A minibinder against a phage tail assembly protein

The target is a phage tail assembly protein from Aquibium sp. ELW1220, or possibly one domain of it.

Target sequence: MARTVTINLREPIEHDGMVIAEVTVRSPKVRDLRAIDVEAGKDATEFDKGIVMASLLTGIPVEAVEEMGASDFAAVSEAVAGFMQAGAAPSSGAA

Starting minibinder, 73 residues: MSLDEEIKEILAERMPSVLEDDFRIVFYAIIATAGMKSNVKTIEDFKNFLREEISETEEPNRKEFLEIFLEKL

The site is a largely helical surface. It includes the target's nonpolar Leu33, Phe47, Met53 and Phe73, its polar Glu46, Ser77 and Glu78, and a loop bearing Met84, Gln85 and Ala86. All structures and effects on binding described here come from computation, not experiment. Each design mutates the best binder so far, called the template, and is compared with it.

1. Arg62Tyr alters the binder's fourth helix, where the arginine lies against target Ser77, Glu78 and Ala81 and hydrogen-bonds to Ser77. On the matter of this mutation, predicted binding improves, and the design becomes the template. Tyrosine covers the same three residues without that bond, while binder Thr33 and the backbone of Ala29 gain hydrogen bonds to target Ser77. The ring probably suits this surface of small side chains and lets the second helix engage the serine.

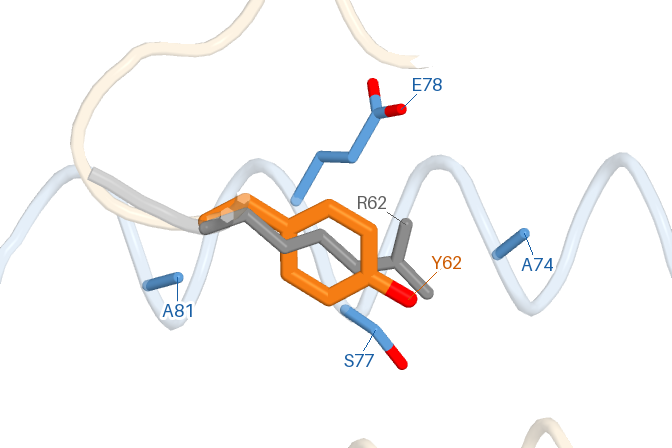
Arg62Tyr beside target Ser77, Glu78 and Ala81, with the old side chain gray, the new one orange and target residues blue. In every panel, a dashed line is a polar contact in that particular model; the text counts only contacts that most of the models share.

2. Arg24Glu+Phe65Leu changes a second-helix arginine that touches target Leu33 and pairs with Asp37, and a fourth-helix ring resting on target Met84, Gln85 and Ala86. Here the computed call is that binding is down, so the template stays. Glu24 keeps Leu33 but forfeits the salt bridge, and Leu65 leaves the loop for target Ala81. Either loss could be responsible.

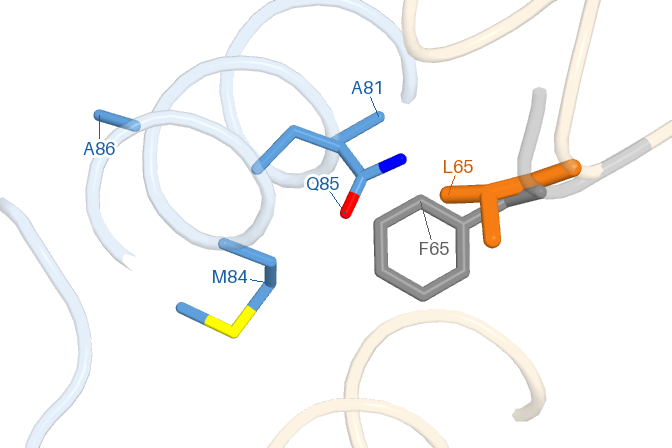
Phe65Leu with target Ala81, Met84, Gln85 and Ala86.

3. Tyr28Leu+Ala32Pro+Glu53Asp alters two second-helix residues and one in the third helix. Tyr28 contacts target Ile36, Lys49 and Met53, Ala32 meets Gly50 and Phe73, and the binder's Glu53 grazes target Ala74. It seems from the model that the combination is highly unfavorable to binding, and it is discarded. No reliable complex emerges. Proline may disrupt the main contact helix, and leucine offers less surface than tyrosine, but the effects cannot be separated.

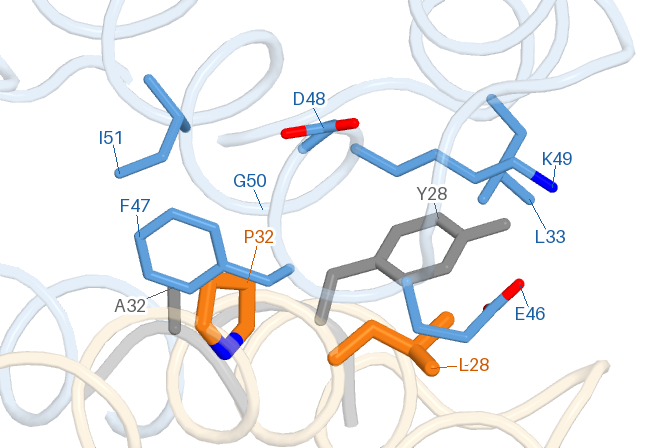
Tyr28Leu+Ala32Pro, overlaid on the template's pose, near target Leu33, Phe47, Lys49 and Gly50.

4. Phe65Trp enlarges the ring that lies on target Met84, Gln85 and Ala86. Predicted binding is essentially unaffected, and the template is unchanged. Tryptophan keeps Gln85 and Ala86 and hydrogen-bonds to the Met84 backbone, but binder Asn61 loses its own bond to that backbone. One bond may simply stand in for the other.

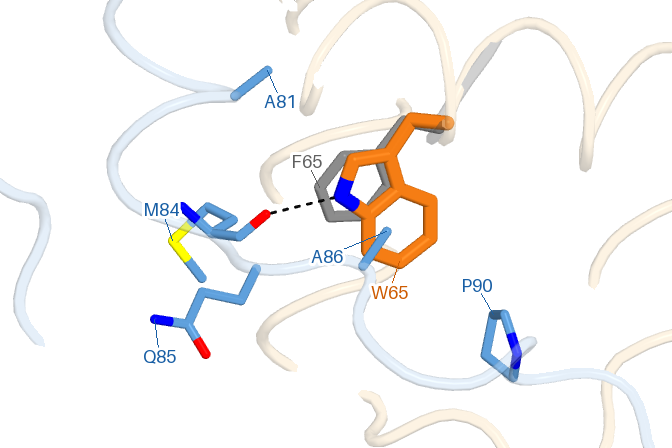
Phe65Trp beside target Met84, Gln85 and Ala86.

5. Ile68Leu replaces a fourth-helix residue that only brushes target Ala86. The modelled call on binding is flat, so isoleucine remains. Leucine makes fuller contact with Ala86, but a little more packing against one alanine at the edge of the site apparently counts for little.

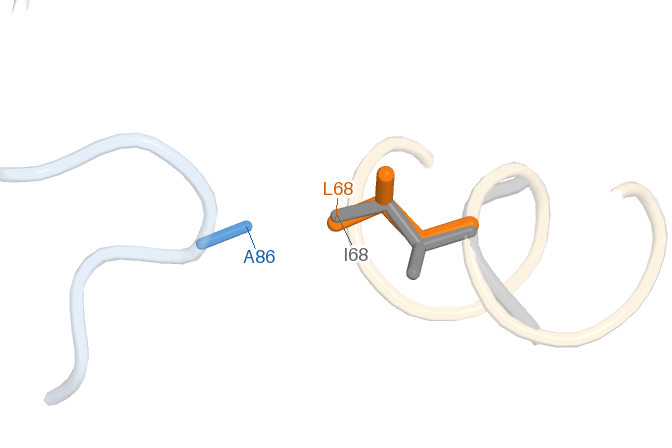
Ile68Leu next to target Ala86.

6. Asp4Leu+Asp22Thr+Glu64Ser removes three acids. Asp4, in the first helix, touches target Glu46 and hydrogen-bonds to the backbone of Glu46 and Phe47; Asp22 rests on target Met84, and Glu64 on Ala86. The set appears unfavorable to predicted binding and is dropped. Leu4 touches Phe47 without the hydrogen bonds, Thr22 keeps Met84, and Ser64 scarcely reaches Ala86. The lost bonds are a plausible cause, though this design does not isolate them.

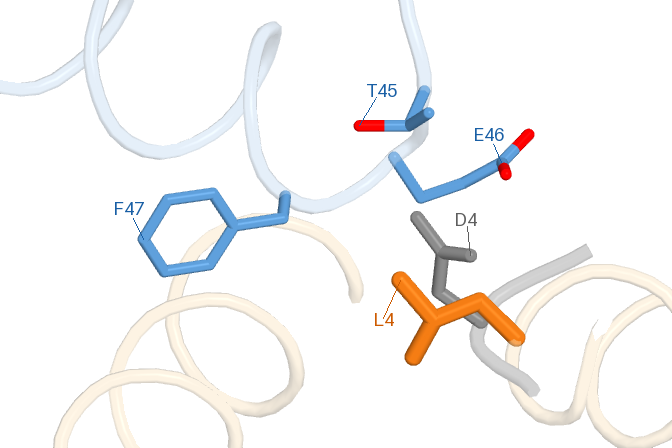
Asp4Leu with target Thr45, Glu46 and Phe47.

7. Glu58Ser changes a binder loop residue with no lasting target contact. As for computed binding, it is about the same, and the mutation is not kept. Serine is equally detached from the target, which probably explains why the lost charge matters so little.

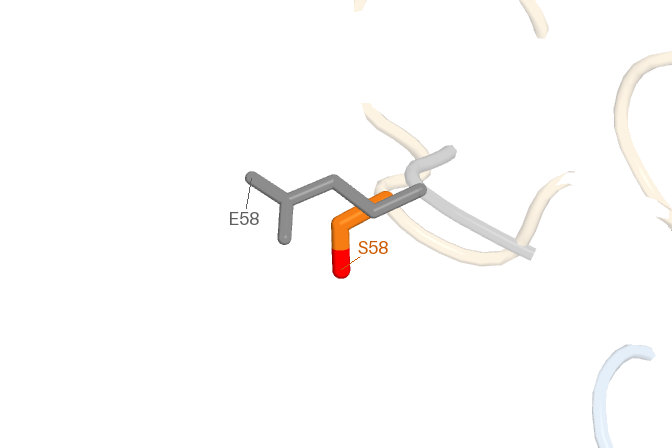
Glu58Ser, with no target residue near enough to be drawn.

8. Asp22Glu+Tyr62Phe lengthens the acid on target Met84 and removes the hydroxyl from the ring on target Ser77, Glu78 and Ala81. The prediction is that binding is sharply down, and the template stands. The model cannot place this binder with confidence. Both mutations look conservative, and the template shows no hydrogen bond from Tyr62 to the target, so the contacts do not explain the result.

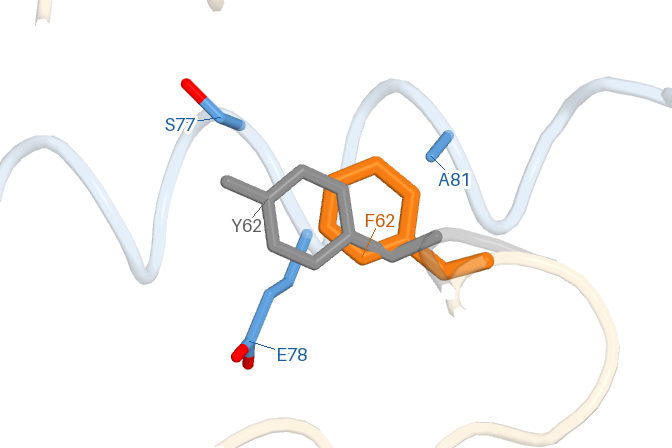
Tyr62Phe, laid onto the template's pose, with target Ser77, Glu78 and Ala81.

9. Ala32Gly+Phe65Trp+Leu66Ala removes a methyl group facing target Gly50 and Phe73, enlarges the ring on the target's Met84 loop, and shortens a leucine with no steady target contact. Together they seem favorable to computed binding, and all three enter the template. Gly32 lightly touches target Phe47, Gly50 and Phe73, and Trp65 again bonds to the Met84 backbone. Binder Ala29 gains contact with target Val80, and binder Met36 with Ile51. Glycine may let the second helix settle closer. Since Phe65Trp alone was neutral, the gain probably needs at least one of the other mutations.

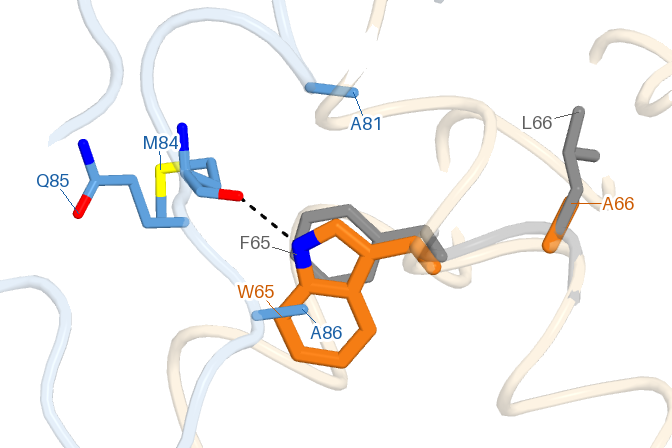
Phe65Trp+Leu66Ala near target Ala81, Met84, Gln85 and Ala86.

10. Arg24Leu+Asn61Met+Glu64Asp changes the arginine on target Leu33 and Asp37, an asparagine hydrogen-bonded to the backbone of target Ala81 and Gly82, and the glutamate on Ala86. Modelled binding is little affected, and none is retained. Leu24 keeps only Leu33, Met61 lies along target Ala81, Gly82, Gln85 and Pro90, and Asp64 skims Pro90 and Ser91. New packing may offset the lost polar bonds; the salt bridge, at least, is dispensable in this combination.

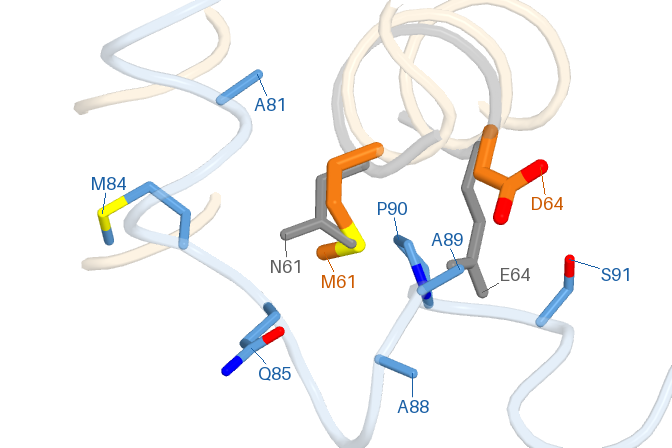
Asn61Met+Glu64Asp with target Ala81, Gln85, Pro90 and Ser91.

11. Ile25Glu+Phe27Met+Glu64Lys replaces an isoleucine set among target Pro28, Leu33 and Met84, a ring against target Glu46, and the glutamate on Ala86. The computed call is that binding is far down, so the template is kept. No dependable binding mode is found. Putting a carboxylate into the nonpolar surroundings of Ile25 is the likeliest cause, although the other mutations may contribute.

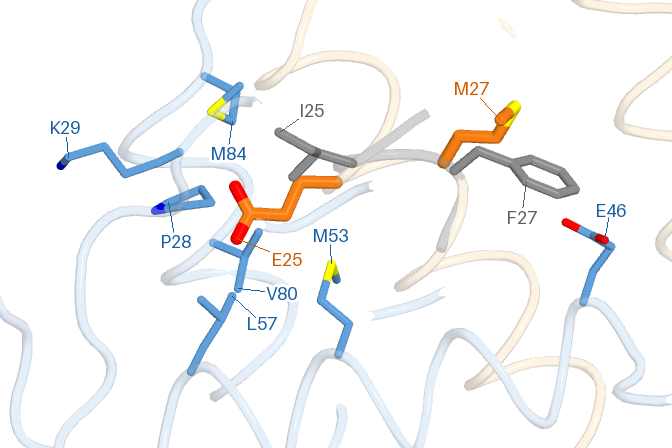
Ile25Glu+Phe27Met, superposed on the template's pose, near target Pro28, Glu46, Met53 and Met84.

12. Tyr62Arg restores the starting residue in place of the ring on target Ser77, Glu78 and Ala81. In this template it seems strongly unfavorable to predicted binding, and tyrosine stays. The complex is no longer modelled with confidence. Arginine was compatible with a bound pose at the start, so the mutations adopted since may have made the interface more dependent on tyrosine.

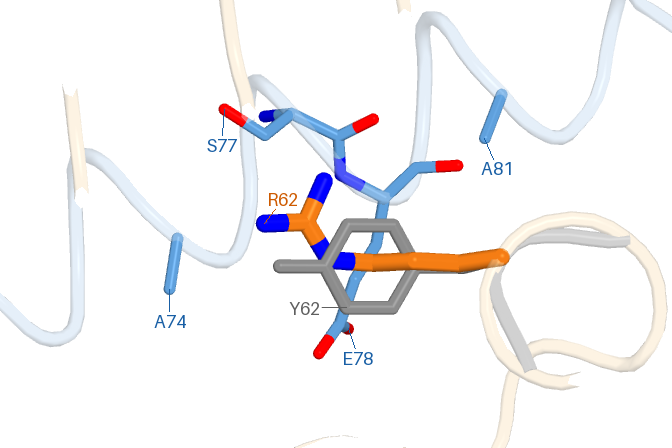
Tyr62Arg, placed on the template's pose, beside target Ser77, Glu78 and Ala81.

13. Ser17Glu+Leu19Ser alters the loop before the binder's second helix, where Ser17 has no stable target contact and Leu19 just reaches target Ala86. With this pair, predicted binding improves, and the design becomes the template. Neither new residue holds a contact with the target, so the interface does not explain the gain. A more polar loop might favor the binder's own fold.

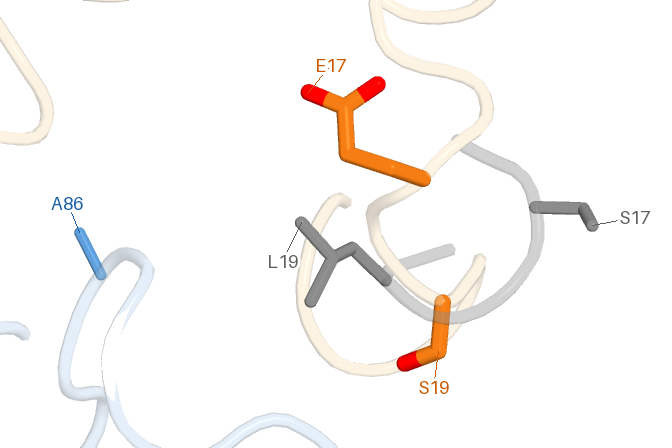
Ser17Glu+Leu19Ser near target Ala86.

14. Lys8Arg+Glu64Arg changes a first-helix lysine that forms a salt bridge with target Glu46 while lying near target Lys49, and the glutamate on Ala86. The call for expected binding is flat, and the template holds. Arg8 preserves the salt bridge, and Arg64 touches target Ala86 and Pro90. Either base seems to serve at position 8, and position 64 appears to tolerate either charge.

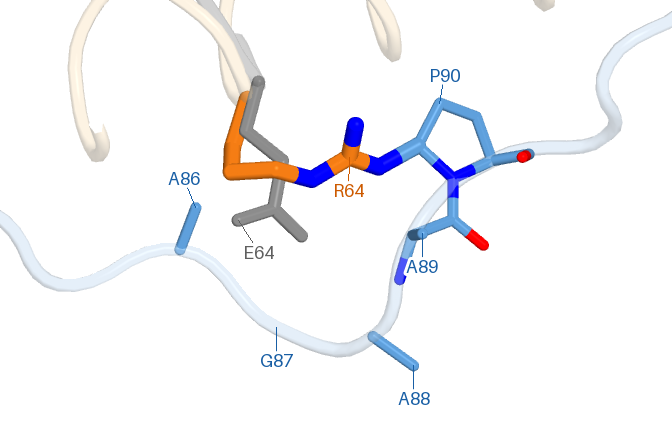
Glu64Arg along the target segment from Ala86 to Pro90.

15. Asp4Leu, now alone, replaces the aspartate that touches target Glu46 and Phe47 and hydrogen-bonds to the Glu46 backbone. It proves very unfavorable to modelled binding and is not adopted. Leucine touches only Glu46, and binder Phe27, Ile31 and Thr33 lose contact with target Glu46, Phe47 and Phe73, respectively. Aspartate is well suited to accepting hydrogen bonds from backbone amides, which leucine's side chain cannot do. It probably anchors this end of the interface, consistent with design 6.

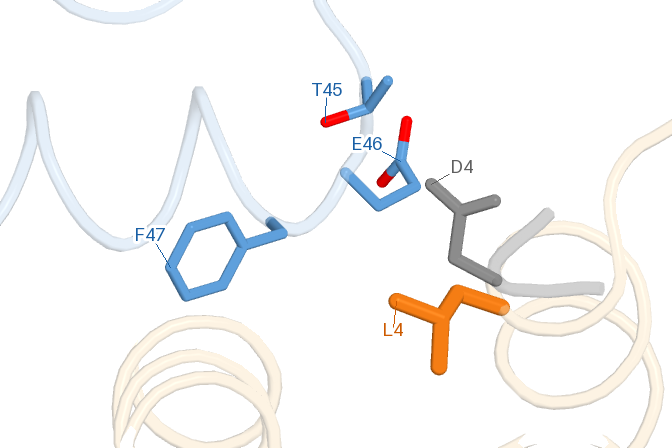
Asp4Leu beside target Thr45, Glu46 and Phe47.

16. Glu59Asp shortens a binder loop residue that lies against target Glu78. Here predicted binding suffers, and glutamate is retained. Aspartate still touches Glu78, but its negative charge now sits close to the target's, and binder Asn61 switches backbone partners. The longer glutamate can probably make contact while holding its carboxylate farther away.

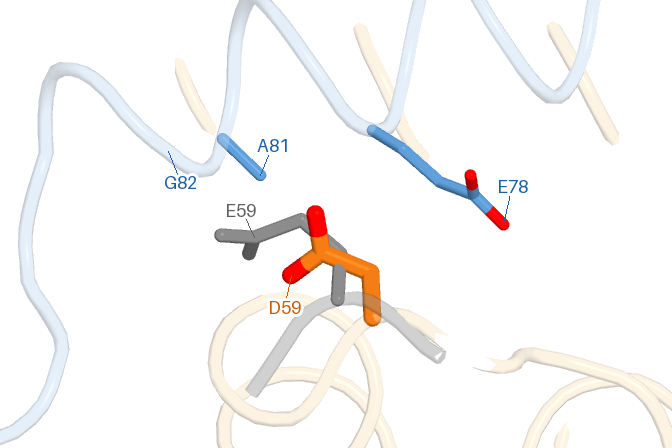
Glu59Asp with target Glu78, Ala81 and Gly82.

The best overall is design 13, which carries Ser17Glu, Leu19Ser, Ala32Gly, Arg62Tyr, Phe65Trp and Leu66Ala. Its interface is modelled with confidence, and it is predicted to bind far better than the starting binder.

Final sequence: MSLDEEIKEILAERMPEVSEDDFRIVFYAIIGTAGMKSNVKTIEDFKNFLREEISETEEPNYKEWAEIFLEKL

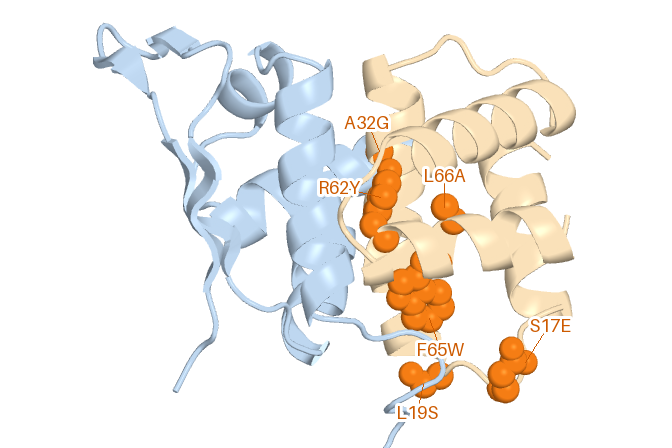
The whole final complex, with the target pale blue, the binder pale orange and side chains that differ from the start as orange spheres.

The predictions favor a binder whose second helix lays a largely nonpolar face on the target: Ile25 on target Pro28, Leu33 and Met84, Tyr28 on Ile36, Lys49 and Met53, and Met36 on Ala70 and Phe73. Small residues suit the middle of that face, with binder Ala29 and Thr33 bonding to target Ser77 and glycine or alanine at position 32. These preferences rest on contacts and combined mutations.

Single mutations give firmer support to tyrosine at binder position 62, over target Ser77, Glu78 and Ala81; aspartate at 4, bonded to the target's Glu46 backbone; and glutamate rather than aspartate at 59. The models also accept lysine or arginine at 8 opposite target Glu46, a large aromatic ring at 65 on the Met84 loop, and polar residues at 17 and 19. Positions 58, 64 and 68 allow some latitude.

The predictions argue against leucine at 4, arginine at 62 and an acid crowding target Glu78. Less certainly, they warn against charge at 25, proline in the contact helix, and assuming that a conservative mutation at 22 or 62 is harmless.